A histidine surrounded by hydrophobic side chains and flanked by acidic residues marks the site addressed here, on the IIA component of a glucose-subfamily PTS system from Solobacterium. The binder is a 93-residue helical miniprotein.

Target sequence: MFLFHKKSMIYSPCDGTFKPLSEVKDEVFSKELMGKGFAVVPINGDIHSPVDGKVTMVFPTKHAIGITDRNNIEYILHIGIDTVQLKGAGFNVCVQEGDSVKAGDLLVNCDLAILKQAGYQTDVLVIVTNHKDVRIKQAGNLKVKEEIAYCENI

Starting binder sequence: SKEELRRAFKKLLQNLLQHPKDKLKEYKAKGNGKHPELIDAMLDTIKKTEELIEVVENGEGTVRGQVISALNLYDAVSTIRVEFRKKQAEDAQ

Structure prediction before any mutation:
């Protein structure tokens, strides 16, 4: 009898450069207090869904989006560091709570110049908030929809 | 399993709780009695995080509601930290 093996694949949310969470300039993320995951330092402001799932939350300040996949793994896509302080400036969200999304679907068009001019780090974080077995597959320079990580032992 | 996911999230919240507690100690030491509103805001954030841990422990609420609450608490700590650094820079000029 074949058992179904559950994996939750995680793709790059943007074109950019992989950064392990340990290198993120924020103690909460770098100590993995919000969960395991990774960052990508973007080269442009088009931020895409890293997973197939359903949008469970768009924060009022638009700097973060919550997504749940079919395995009930919860993800936070967090754009930049301390960017809640922008109060939505520079974030143009293309989705709403309840939308179904595929990996690579555009979620947010972010004006990186606004973030940089205000002095914020632009790291795009993919945080898995309710699962511990997150494996990184690759690093370096990334394109949208490249397989970066996966959750196993679901 | 649903229970394994709940346990992972509870552990995440417990780890999250330690960070604002550590920052509270740091801010009390460095603030020298200044900026009590930031101390009060951090205490409120700690209390709300403890309440969320209780909700998760009791199996109450939804996963979505718990994730929303956790990020709101992180953002509250972020806001307080940014404001504290700003006021320390002003005090040092």
């Amino acid at each position: 009898m074949f058992l179904f093996h559950k994996k939750s694949m995680i793709y790059s949310p943007c074109d950019g450069t992989f950064k392990p969470l340990s290198e993120v300039k924020d103690e909460v993320f770098s100590k993995e207090l919000m969960g395991k995951g990774f960052a990508v330092v973007p080269i442009n402001g088009d931020i895409h869904s890293p997973v197939d799932g359903k949008v469970t939350m768009v924060f009022p300040t638009k700097h973060a989006i919550g997504i749940t996949d079919r395995n009930n793994i919860e993800y936070i896509l967090h754009i930049g560091i301390d960017t809640v302080q922008l109060k939505g400036a520079g974030f143009n969200v293309c989705v709403q709570e309840g939308d179904s999304v595929k990996a690579g679907d555009l979620l947010v068009n972010c004006d990186l110049a606004i973030l940089k001019q205000a002095g914020y780090q632009t790291d795009v974080l993919v945080i898995v908030t309710n699962h511990k077995d997150v494996r990184i597959k690759q690093a370096g320079n990334l394109k949208v929809k490249e397989e970066i990580a996966y959750c196993e032992n679901i | 399993s649903k229970e394994e996911l709940r346990r992972a999230f509870k552990k995440l919240l417990q780890n999250l709780l330690q960070h604002p507690k550590d920052k509270l100690k740091e801010y009390k030491a460095k603030g020298n009695g200044k900026h009590p509103e930031l101390i009060d805001a951090m205490l409120d954030t700690i209390k709300k995080t403890e309440e969320l841990i209780e909700v998760v422990e009791n199996g109450e609420g939804t996963v979505r509601g718990q994730v929303i609450s956790a990020l709101n608490l992180y953002d509250a700590v972020s806001t307080i930290r940014v404001e504290f650094r700003k006021k320390q820079a002003e005090d040092a000029q």

All structures are computed, and every verdict on binding comes from a prediction rather than a measurement. Each design is compared with its parent, the best design up to that point. Substitutions always refer to the binder.

The first design combines Pro20Leu in helix 1 with Asn72Phe in helix 3. The proline has no stable target contact, and the asparagine only grazes target Phe59. Predicted binding is much stronger, and this design becomes the parent. The new phenylalanine packs against Phe59, while binder Tyr74 and Asp75 gain contacts with target Met34 and Phe59, respectively. The leucine stays clear of the target. Aromatic packing and a more regular helix 1 could both contribute, and their effects cannot be separated.

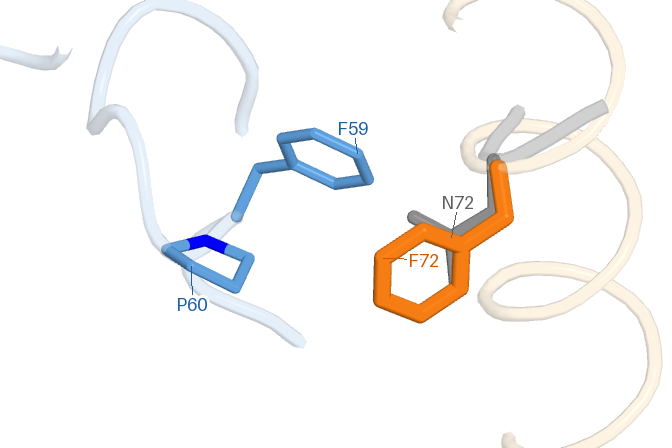
Asn72Phe beside target Phe59 and Pro60, with the old side chain gray, the new one orange and target residues blue. Only one of the repeated predictions is pictured each time, with dashes for its possible hydrogen bonds; the text counts only contacts that most of the models share.

Arg81Ser replaces a helix 3 arginine that forms salt bridges with target Asp26 and Asp82. The substitution is predicted to be highly damaging. Serine makes no lasting contact, and is probably too short, as well as lacking the charge, to link the two carboxylates.

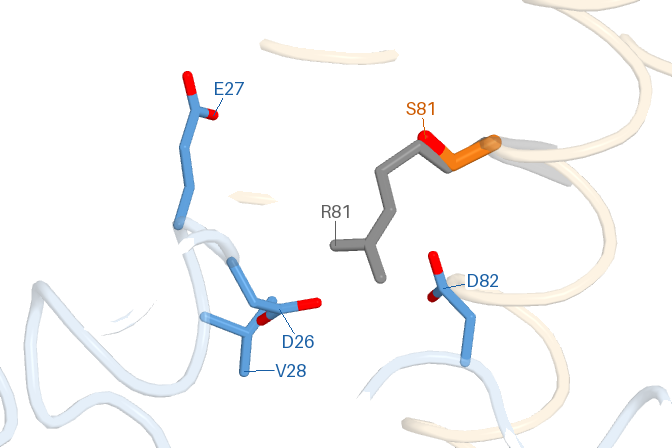
Arg81Ser with target Asp26, Glu27, Val28 and Asp82.

Phe9Asn is paired with Arg64His. In helix 1, Phe9 brushes target Thr129 and Asn130, while the loop residue Arg64 hydrogen-bonds to the backbone of target Thr56 and forms a salt bridge with Glu97. The modelled interaction gets much weaker. The histidine packs and hydrogen-bonds against Thr56 but loses Glu97. Asn9 leaves the interface, and binder Leu5, Ala8 and Leu12 each lose a contact. Either the missing salt bridge or a loosened helix 1 may be responsible.

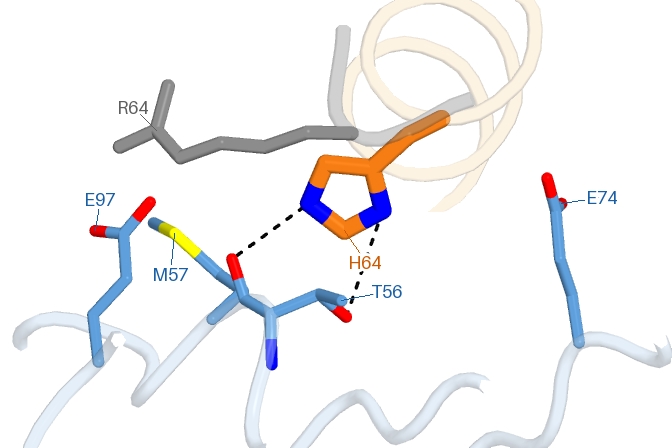
Arg64His with target Thr56, Met57, Glu74 and Glu97.

Arg81Tyr puts an aromatic ring in place of the arginine that bridges target Asp26 and Asp82. This design is far inferior by the score. The tyrosine rests on target Val28 with neither salt bridge, and binder Tyr74 stops packing against Asp26. Bulk apparently cannot stand in for positive charge here.

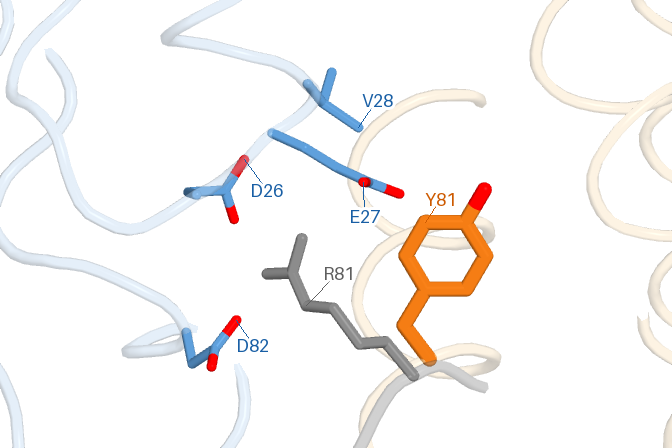
Arg81Tyr with target Asp26, Glu27, Val28 and Asp82.

Leu12Phe enlarges a helix 1 residue that lies against target Leu33, Met34 and Thr129. It is predicted to weaken binding greatly. The binder can no longer be placed with confidence, so no new contacts can be assigned. A rigid ring may fit poorly in the space that leucine fills.

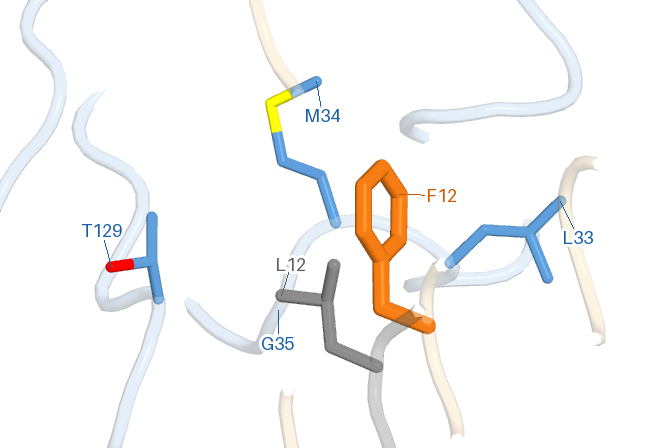
Leu12Phe with target Leu33, Met34, Gly35 and Thr129.

Phe9Met exchanges the ring that lightly touches target Thr129 and Asn130 for a flexible hydrophobic chain. Predicted binding is weaker. Methionine keeps only a marginal contact with Thr129. So small a difference explains little, although the ring might help hold the binder's own helices in position.

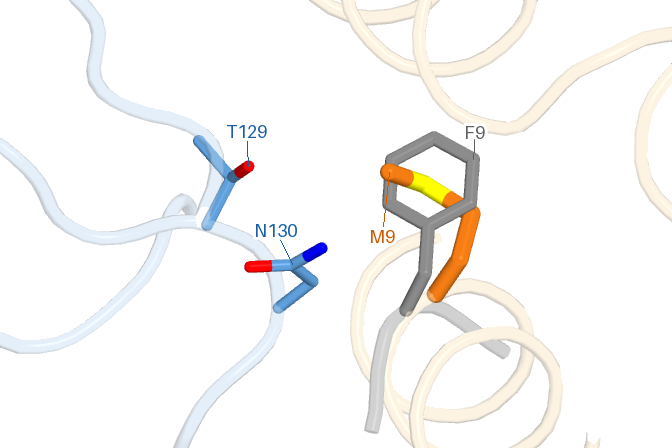
Phe9Met with target Thr129 and Asn130.

Leu5Ile and Lys23Arg are conservative substitutions in helix 1, where Leu5 packs against target Asn72 and Asn130 and Lys23 forms a salt bridge with target Glu27. Together they are predicted to be damaging. Both new residues keep the same partners, so the contacts do not account for the result.

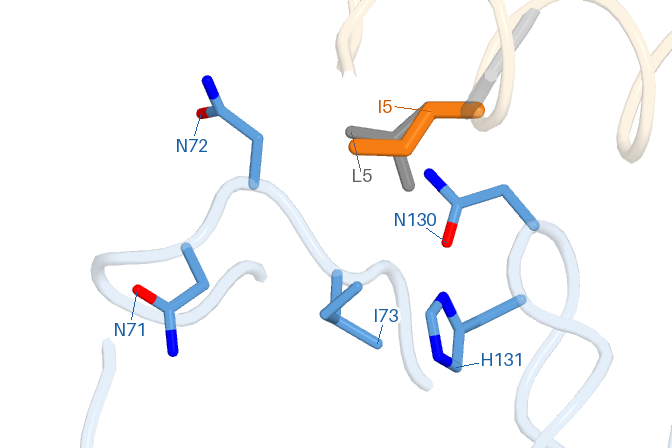
Leu5Ile with target Asn71, Asn72, Ile73, Asn130 and His131.

Lys23Leu changes the binder's partner for target Glu27 from basic to hydrophobic. The modelled interaction gets far weaker, and no reliable binding arrangement emerges. Leucine cannot form a salt bridge, which suggests that the charge pair helps anchor helix 1.

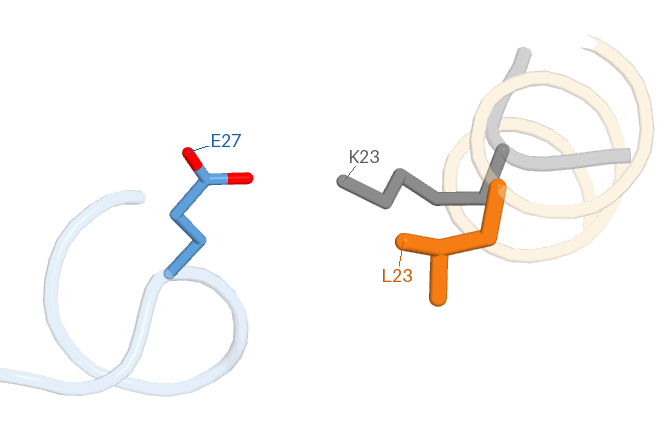
Lys23Leu with target Glu27.

Leu5Phe introduces a ring where leucine meets target Asn72 and Asn130. The design is inferior by the score. Phenylalanine loses Asn72 and only skims Asn130, so its larger, flatter shape seems less suited to this edge of the site.

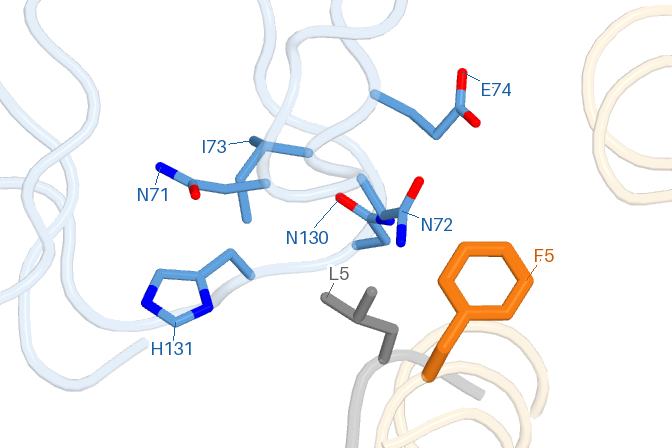
Leu5Phe with target Asn71, Asn72, Ile73, Glu74, Asn130 and His131.

Val67Asn places an amide near the start of helix 3, where valine packs against target Glu74. The substitution is predicted to be advantageous and is carried into the new parent. The asparagine hydrogen-bonds to the backbone of target Ile67 and Tyr75, bonds to Glu74 through its own backbone, and packs against Glu74, Tyr75, Ile76 and Thr129. Binder Gln66 gains a backbone hydrogen bond to Glu74, and binder Ile68 and Leu71 reach target Thr56 and Ala64, respectively. The amide probably satisfies backbone groups on the target's strands that valine cannot, seating the helix more closely.

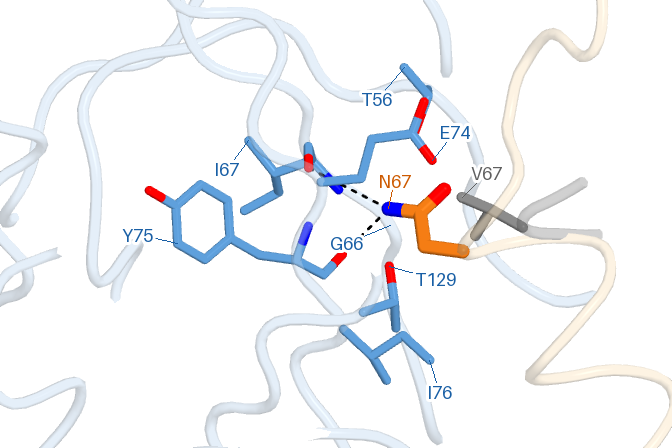
Val67Asn with target Thr56, Gly66, Ile67, Glu74, Tyr75, Ile76 and Thr129.

Phe9Leu is combined with the reversion Asn67Val, altering both the light contact with target Thr129 and Asn130 and the hydrogen bonds to the target's strands. Predicted binding is much weaker. Leu9 has no consistent contact, Val67 just reaches target Ile76, and binder Gln66 loses its bond to Glu74. The loss of this network probably contributes, although Phe9Leu may add to the cost.

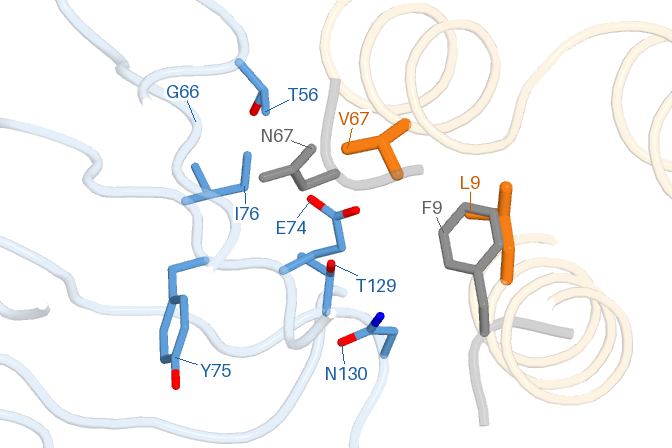
Asn67Val and Phe9Leu with target Thr56, Gly66, Glu74, Tyr75, Ile76, Thr129 and Asn130.

Leu12Arg brings a charge to a position that, in this parent, packs against target Met34 and Thr129. It is predicted to weaken binding. The arginine lies against target Gly35 and hydrogen-bonds to the backbone of Val128 and His131, and the binder's N-terminus picks up target Ile154. However, binder Asn67 loses its bond to Ile67 and its packing on Tyr75. The new contacts seem not to repay these losses and the missing leucine packing.

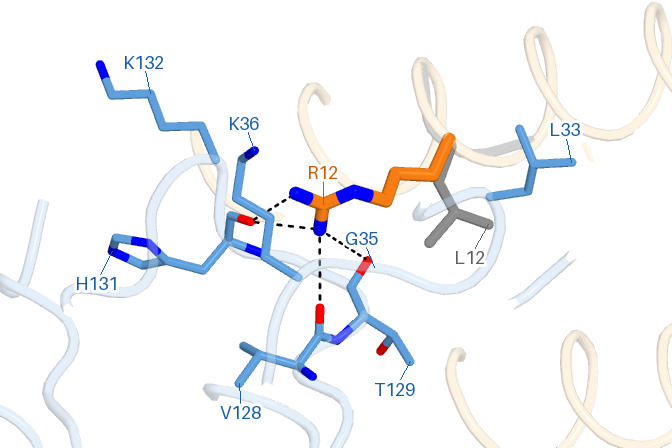
Leu12Arg with target Leu33, Gly35, Lys36, Val128, Thr129, His131 and Lys132.

Phe9Leu next appears with Asp44Glu. Phe9 sits at the fringe of target Thr129 and Asn130, and Asp44, in helix 2, has no persistent target contact. The pair is predicted to be strongly damaging. Neither new residue engages the target. Binder Asn67 gains a hydrogen bond to target Thr129 but loses those to Ile67 and Glu74, and binder Gln66 also releases Glu74. The effect appears indirect, perhaps a shift in helix packing, and cannot be assigned to one substitution.

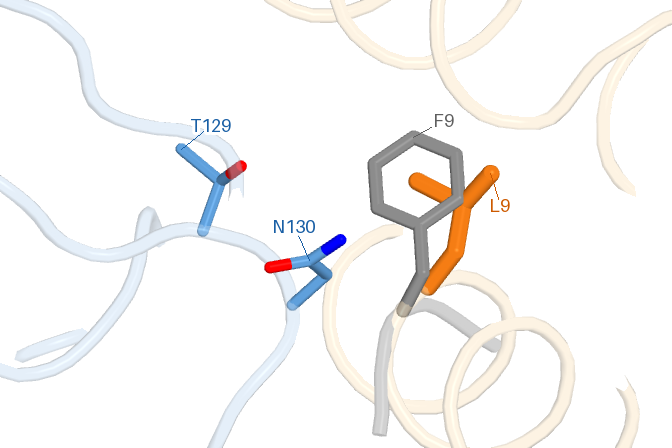
Phe9Leu with target Thr129 and Asn130.

Leu5Val accompanies Tyr74Lys. Leu5 contacts target Asn72 and Asn130, while Tyr74, in helix 3, hydrogen-bonds to target Asp26 and packs against it and against Val28, Phe29, Met34 and His78. The modelled interaction gets substantially weaker. Lysine forms a salt bridge with Asp26 and keeps the three hydrophobic partners, but loses His78. Valine scarcely reaches Asn130, and binder Gln66 and Asn67 each lose a hydrogen bond. Both replacements plausibly fill their spaces less well.

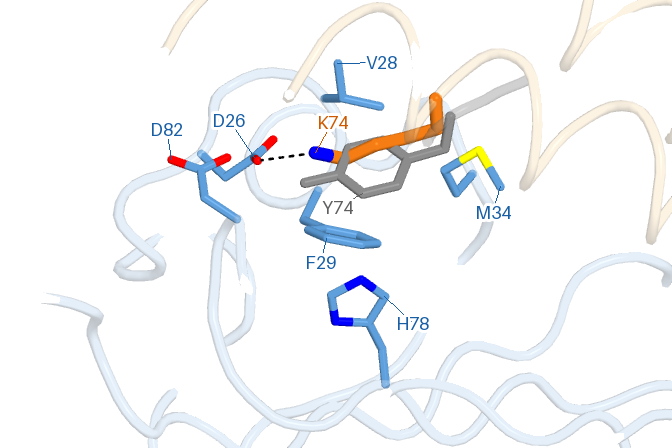
Tyr74Lys with target Asp26, Val28, Phe29, Met34, His78 and Asp82.

Phe72Tyr and Arg81Gln alter the ring that covers target Met57 and Phe59 and the arginine that pairs with target Asp26 and Asp82. This design is inferior by the score. The tyrosine only grazes Phe59, the glutamine offers a neutral hydrogen bond to Asp26 alone, and binder Asp75 loses its bond to target His63. The missing charge fits the earlier results at position 81, but poorer ring packing may also count.

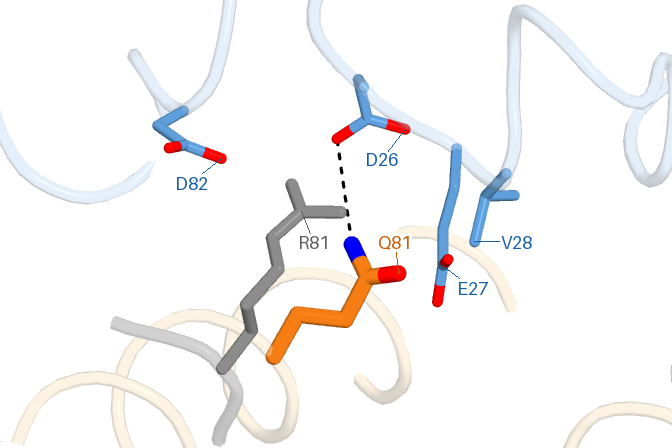
Arg81Gln with target Asp26, Glu27, Val28 and Asp82.

The best design overall carries Pro20Leu, Asn72Phe and Val67Asn. Its modelled interface is confident, and its predicted binding is far stronger than that of the starting binder.

Best binder sequence: SKEELRRAFKKLLQNLLQHLKDKLKEYKAKGNGKHPELIDAMLDTIKKTEELIEVVENGEGTVRGQNISALFLYDAVSTIRVEFRKKQAEDAQ

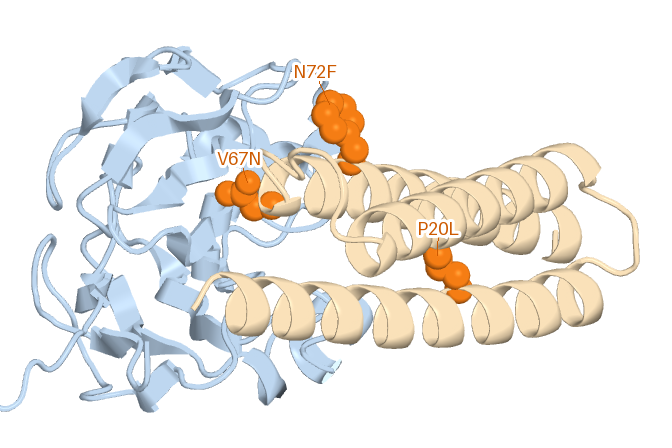
The final complex, with the target pale blue, the binder pale orange and side chains that differ from the start as orange spheres.

The predictions favor a binder whose helix 3 covers the target's hydrophobic center and secures its polar rim. In the model, binder Ile68, Leu71 and Phe72 together cover target Met57, Phe59 and Ile76, while binder Tyr74 lies among Val28, Phe29, Met34 and His78. Position 67 is best served by an amide that bonds to the target's strand backbone, and position 81 by an arginine spanning target Asp26 and Asp82. Binder Asp75, Ser78, Thr79 and Arg85 add polar links to target His63, Asp82 and Gln85, though these positions remain untested.

On helix 1, the predictions favor leucines at 5 and 12, a lysine at 23 facing target Glu27, and phenylalanine at 9 despite its sparse contacts. They disfavor neutral residues at 23 or 81, rings at 5 or 12, arginine at 12, and changes that gain peripheral contacts while disturbing the hydrogen bonds around binder Asn67.